# Designing a nanobody against a LysM domain-containing protein

The target is a LysM peptidoglycan-binding domain-containing protein from Saprospiraceae.

Target sequence, possibly a single domain of the protein: MTHTPNREVTVTIADGNPTSKNSNAFQYHQIEKGDTLYNLSKKYNTSVDSIKTINNLGDEGIKIGQTIRIQ

Starting nanobody, numbered sequentially along its chain: DVQLVESGGGLVHPGGSLRLSCAASGRTSSIYAMGWFRQAPGKDREFVAAIEWRDGITYYADSVQGRFTISRDNDKNSVYLQMNSLKPEDTAVYYCAADTPQDYSLEDSDYEYWGRGTQVTVSS

None of these binders has been made or assayed, and all structures and effects on binding are computed predictions.

## The CDR2 and CDR3 loops

Round 1 combines Y59E in the binder's CDR2 with Y104F and E107D in CDR3, and the variant ranks worse than the starting design, which is the baseline. Neither settles into a reliable pose on the target, so contacts cannot explain the difference.

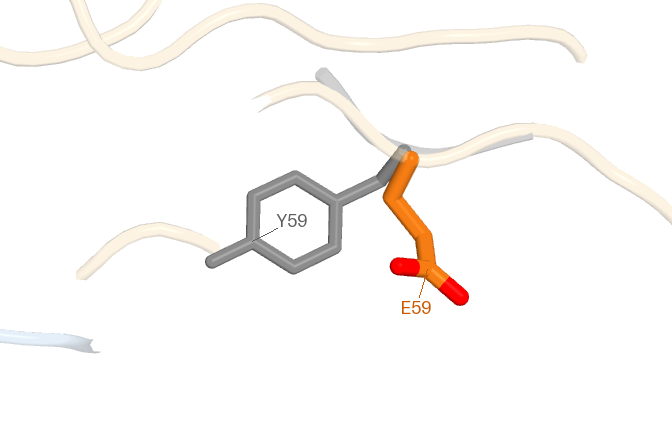
Y59E, with the old binder overlaid on the new pose; close-ups show old side chains in gray, new ones in orange and target residues in blue, though none is near enough here. Only one of the repeated predictions is pictured each time, with dashes for its possible hydrogen bonds; a bond that most other predictions lack is treated as absent in the text.

Round 2 makes the swaps Y59F, S105R and L106N, which together are expected to hurt. They remove a hydroxyl from CDR2 and make CDR3 more polar, but the binder's placement stays uncertain.

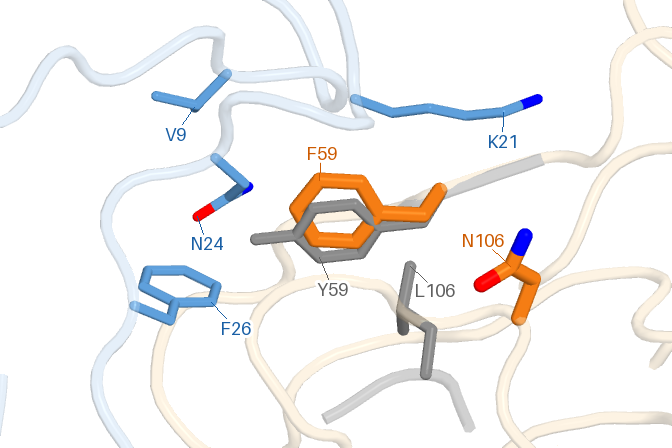
Y59F and L106N with target V9, K21, N24 and F26, the old binder overlaid on the new pose.

In round 3, R54T and Y59P are predicted to weaken binding. CDR2 gives up a positive charge and an aromatic ring, with no dependable complex to show which matters.

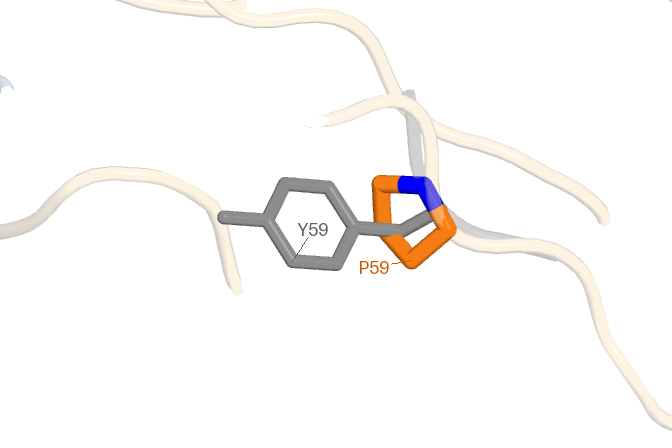
Y59P, with the old binder overlaid on the new pose and no target residue close enough to draw.

Round 4 tests E107R alone, and it is inferior by the score. Reversing this CDR3 charge is not enough to give the starting design a defined site.

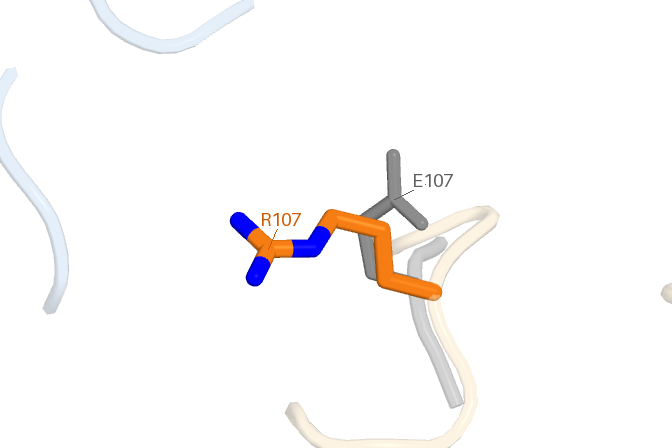
E107R, with the old binder overlaid on the new pose and no target residue within drawing range.

## CDR2 from position 55 to 59

With D55Y, T58S and Y59W, the round 5 variant is predicted to bind worse. The added aromatic surface finds no consistent partner on the target.

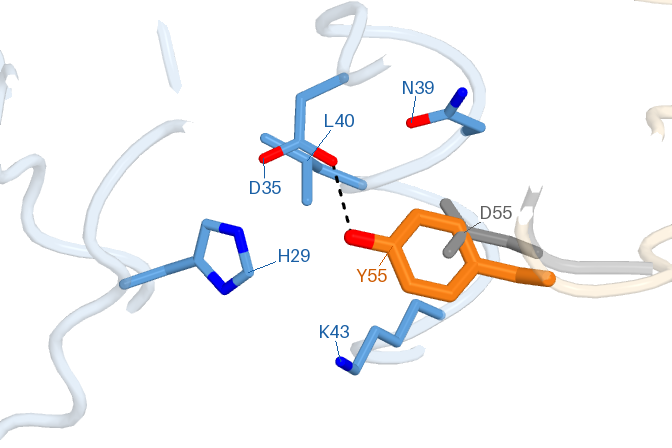
D55Y with target H29, D35, N39, L40 and K43, the old binder overlaid on the new pose.

Round 6 pairs D55N and Y59R in CDR2 with Y104E in CDR3, and it ranks worse. Redistributing charge leaves the pose unresolved, and the starting design remains the baseline.

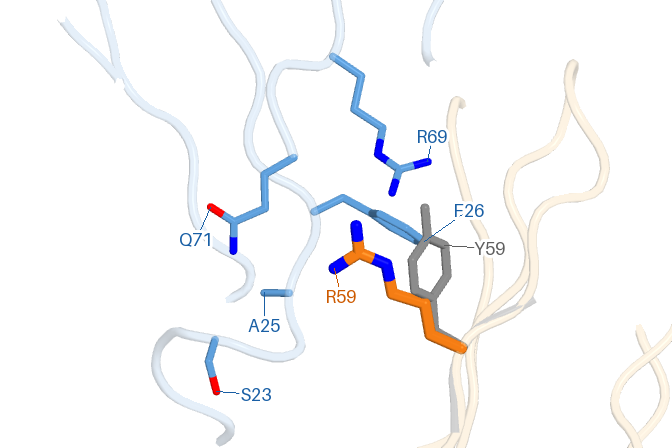
Y59R with target S23, A25, F26, R69 and Q71, the old binder overlaid on the new pose.

Round 7 makes the single swap T58K, which is predicted to strengthen binding greatly. A well-defined complex appears, in which the backbone of binder K58 hydrogen-bonds to the backbone of target I62. Threonine has the same backbone groups, so the side chain's role must be inferred. Lysine is long, flexible and positive, and it lies near the target's acidic D59 and E60. Attraction to that loop may help bring the main chains into register. T58K is carried forward as the new baseline.

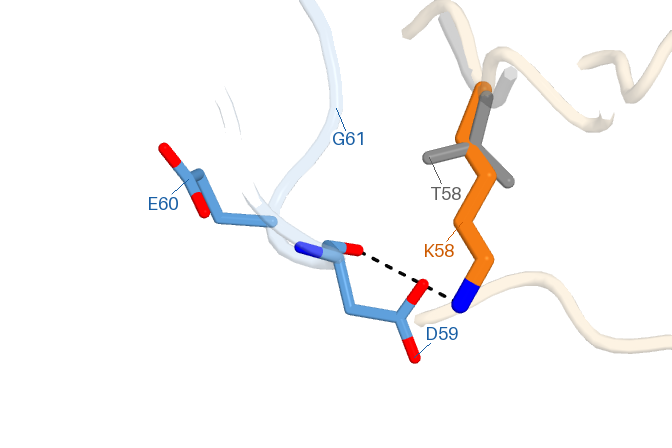
T58K beside target D59, E60 and G61.

In round 8, K58H ranks far worse. The pose becomes uncertain, and the backbone bond to target I62 can no longer be assigned. Histidine is shorter than lysine and mostly uncharged at neutral pH, which fits the idea that this site favors reach and positive charge.

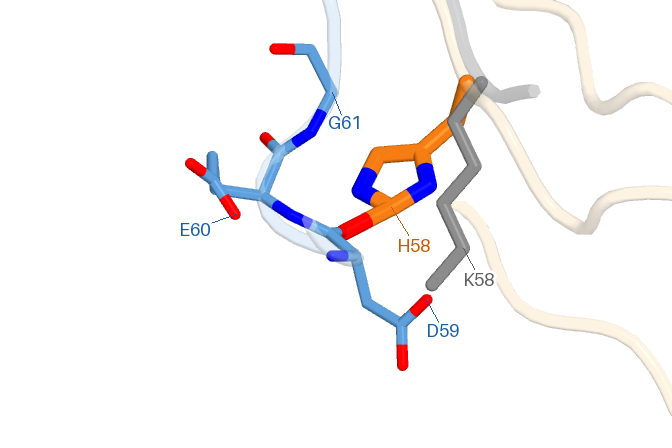
K58H beside target D59, E60 and G61.

## The loops around the target's K33 to N39 segment

Round 9 brings together Y32H in CDR1, R54I and E107A, a set expected to hurt badly. In the baseline, binder Y32 has no persistent contact, R54 rests against target Y38, and E107 lies against target K33. Isoleucine and alanine shorten both contacting side chains and remove their charges. The variant has no reliable pose, but the loss cannot be pinned on one swap.

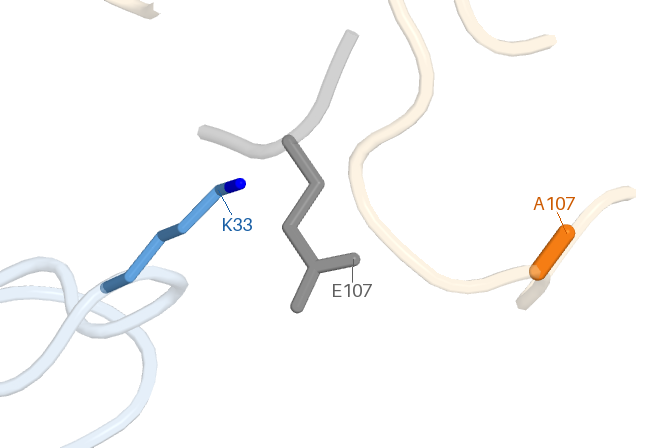
E107A near target K33, with the variant overlaid on the earlier design's pose.

The round 10 variant, with R54I and K58V, is far inferior by the score. Neither the packing on target Y38 nor the backbone bond to target I62 survives as a dependable contact. Valine is short, branched and uncharged like the original threonine, so the result fits a preference for lysine, although R54I may also contribute.

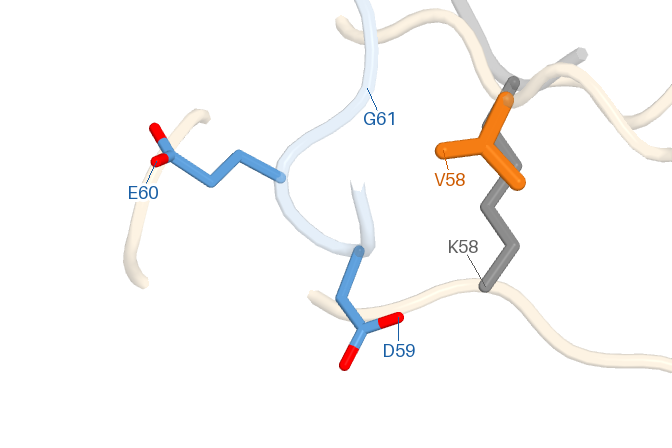
K58V beside target D59, E60 and G61.

Round 11 introduces Y59H and Y104R, and the result is predicted to bind much worse. Binder Y59 normally packs against target T36 and I62 while hydrogen-bonding to the backbone of target L37, whereas binder Y104 only grazes target T36 and N39. Histidine probably cannot match tyrosine's combination of ring surface and reach, but the new arginine could also be why the pose dissolves.

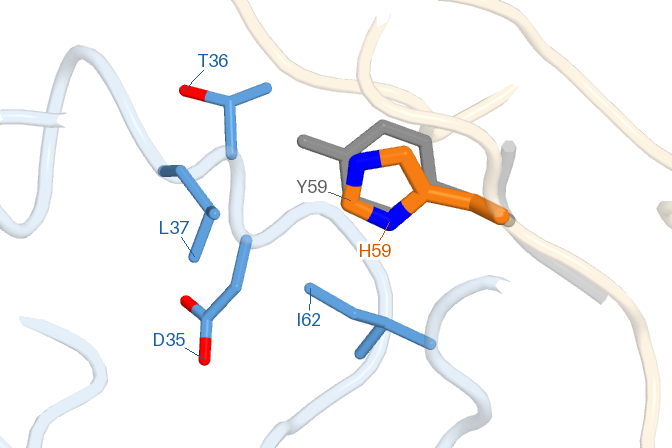
Y59H among target D35, T36, L37 and I62.

In round 12, R54I, Y104F and S105P are predicted to weaken binding sharply. Binder Y104 and S105 sit lightly against target T36 and N39, with S105 also brushing target G34. Proline removes a backbone hydrogen-bond donor and may distort CDR3, while R54I again alters the contact with target Y38. No clear pose remains to separate these possibilities.

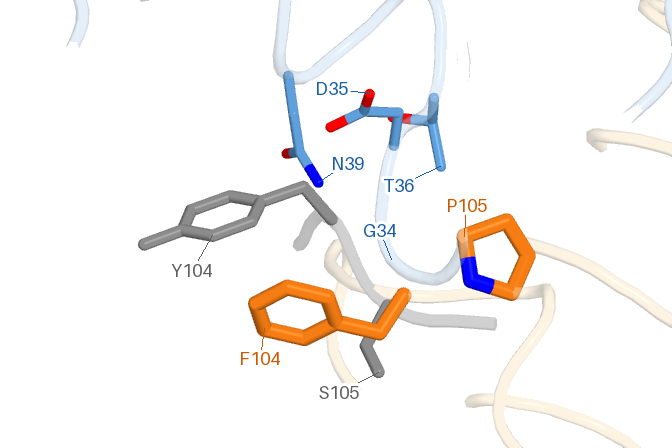
Y104F and S105P beside target G34, D35, T36 and N39.

Round 13 tries Y32L, D55H and S105L, and it ranks far worse. Binder D55 packs on target V48 but sits near the like charge of target D49, so removing the acid could relieve repulsion. Any such benefit is hidden by the loss of a defined pose. Leucine may crowd the edge of the target that binder S105 only skims, though this swap is not tested alone.

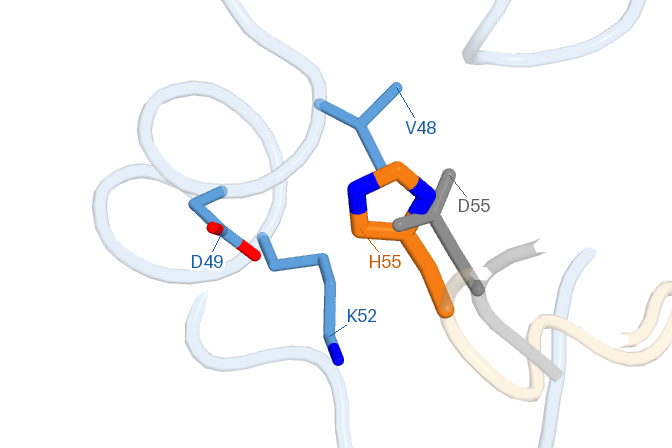
D55H near target V48, D49 and K52.

Round 14 isolates S105T, which is expected to hurt. Threonine keeps the hydroxyl and adds just a methyl group, yet the binder's placement becomes uncertain. Serine's faint contacts with target G34, T36 and N39 do not explain this sensitivity.

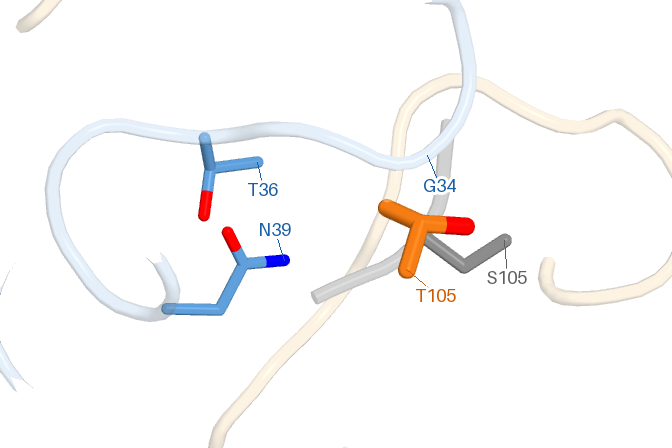
S105T beside target G34, T36 and N39.

For round 15 the swaps are R54T, Y59F and Y104W, and the variant is far inferior by the score. Phenylalanine keeps a ring that could lie on target T36 and I62 but lacks the hydroxyl that bonds to the backbone of target L37. That is a plausible cost, although the pose is lost with both partners of the change present: a shorter residue facing target Y38 and a larger one facing target T36.

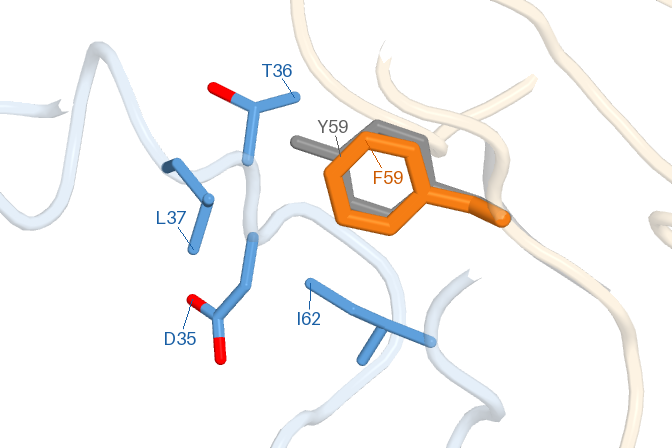
Y59F among target D35, T36, L37 and I62.

Round 16 combines Y32S, D55G and Y104W, which are predicted to weaken binding. Here a pose persists, and binder W104 packs on target T36 more fully than tyrosine does. Binder G55, however, gives up the contact with target V48 and only brushes target K52, while binder I57 loses its packing on target I62. Position 32 still has no lasting contact. The losses in CDR2 may outweigh the gain in CDR3, and the T58K design remains the baseline.

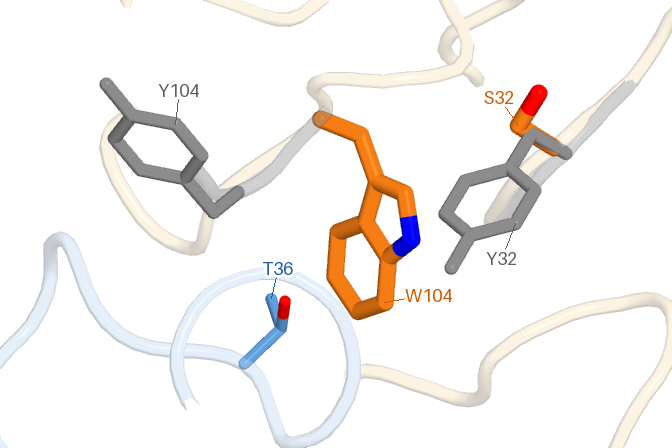
Y104W and Y32S with target T36, the old binder overlaid on the new pose.

## CDR3 along the target's Y38 and K33

Round 17 makes D99T and Q102P, and the pair is expected to help. Binder Q102 only grazes target Y38, whereas P102 packs against it. Proline's ring suits an aromatic face and may also stiffen the loop. Position 99 makes no regular target contact before or after, so any effect there is probably indirect, and neither swap can take sole credit.

Elsewhere, binder I57 loses its packing on target I62, and binder D55 leaves both target V48 and the repulsive neighborhood of target D49. Since the I57 contact is also lost in round 16, its loss alone does not decide the outcome. Both swaps join T58K in the baseline.

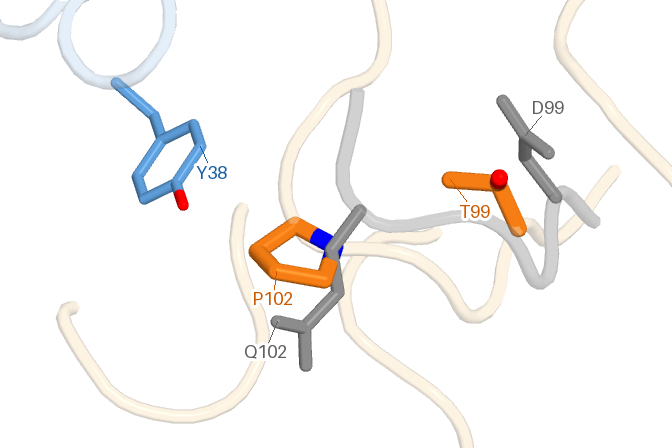
Q102P and D99T, with target Y38.

In round 18, P101S, S105T and E107R yield a design predicted to bind better. Binder position 101 stays without a steady contact. T105 packs on target G34, as serine does in the updated baseline, and R107 takes over glutamate's packing on target K33. Meanwhile, binder Y104 loses its backbone hydrogen bonding to target T36 and N39, and binder L106 stops packing on target T36.

These contacts do not explain the gain, and charge pairing cannot, since arginine and lysine are both positive. Removing P101 may let CDR3 settle differently. E107R and S105T each rank worse alone in earlier backgrounds, so their effects may depend on the surrounding loop. All three swaps are carried forward.

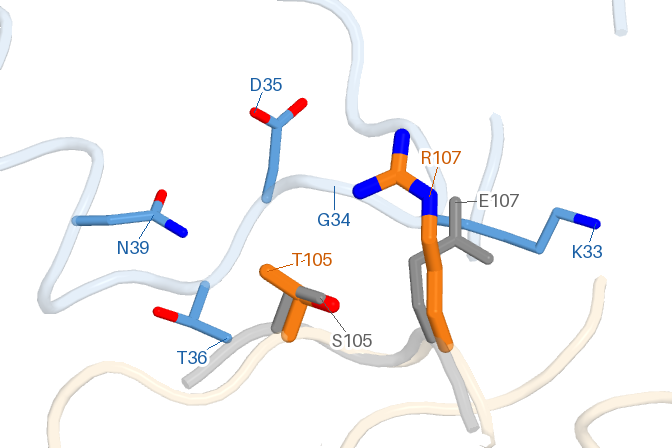
S105T and E107R beside target K33, G34, D35, T36 and N39.

## The complete interface

The best design comes from round 18 and carries T58K, D99T, P101S, Q102P, S105T and E107R. It ranks far better than the start, and its interface is modelled with confidence.

Final sequence: DVQLVESGGGLVHPGGSLRLSCAASGRTSSIYAMGWFRQAPGKDREFVAAIEWRDGIKYYADSVQGRFTISRDNDKNSVYLQMNSLKPEDTAVYYCAATTSPDYTLRDSDYEYWGRGTQVTVSS

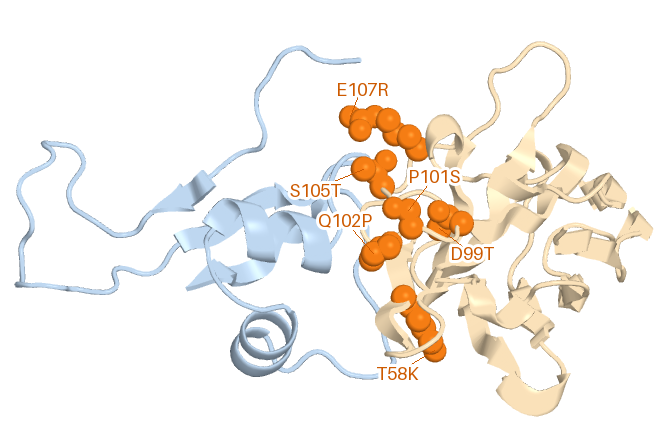
The whole final complex, with the target in pale blue, the binder in pale orange and side chains that differ from the start as orange spheres.

The predictions favor a binder that pairs its main chain with the target's I62 to I64 stretch. Binder K58 makes backbone hydrogen bonds with target I62, and framework Y60 does so with target I62 and I64. Lysine at 58 is the best-supported side-chain choice, and in the final model it also hydrogen-bonds to the backbone of target D59.

Around this pairing, the target appears to want mostly nonpolar packing. Binder Y59 covers target T36 and I62 and bonds to the backbone of target L37, a job suited to a ring with a hydroxyl, though no round changes it alone. Binder I57 rests on target L37, while framework F47 and Q65 meet target I64 and K63, respectively.

In CDR3, the models favor a compact P102 alongside D103 against target Y38, an aromatic Y104 on target T36, and a small T105 on target G34. Hydrophobic L106 packs on target K33 and I64 and pairs its backbone with target K33, against which the long side chain of binder R107 also lies.

The predictions argue against threonine or histidine at binder position 58. They also suggest caution in replacing binder Y59 or R54, or placing proline or leucine at 105, although that evidence comes only from combined swaps. Preferences at 105 and 107 appear to depend on context, so they are best judged together with the rest of CDR3.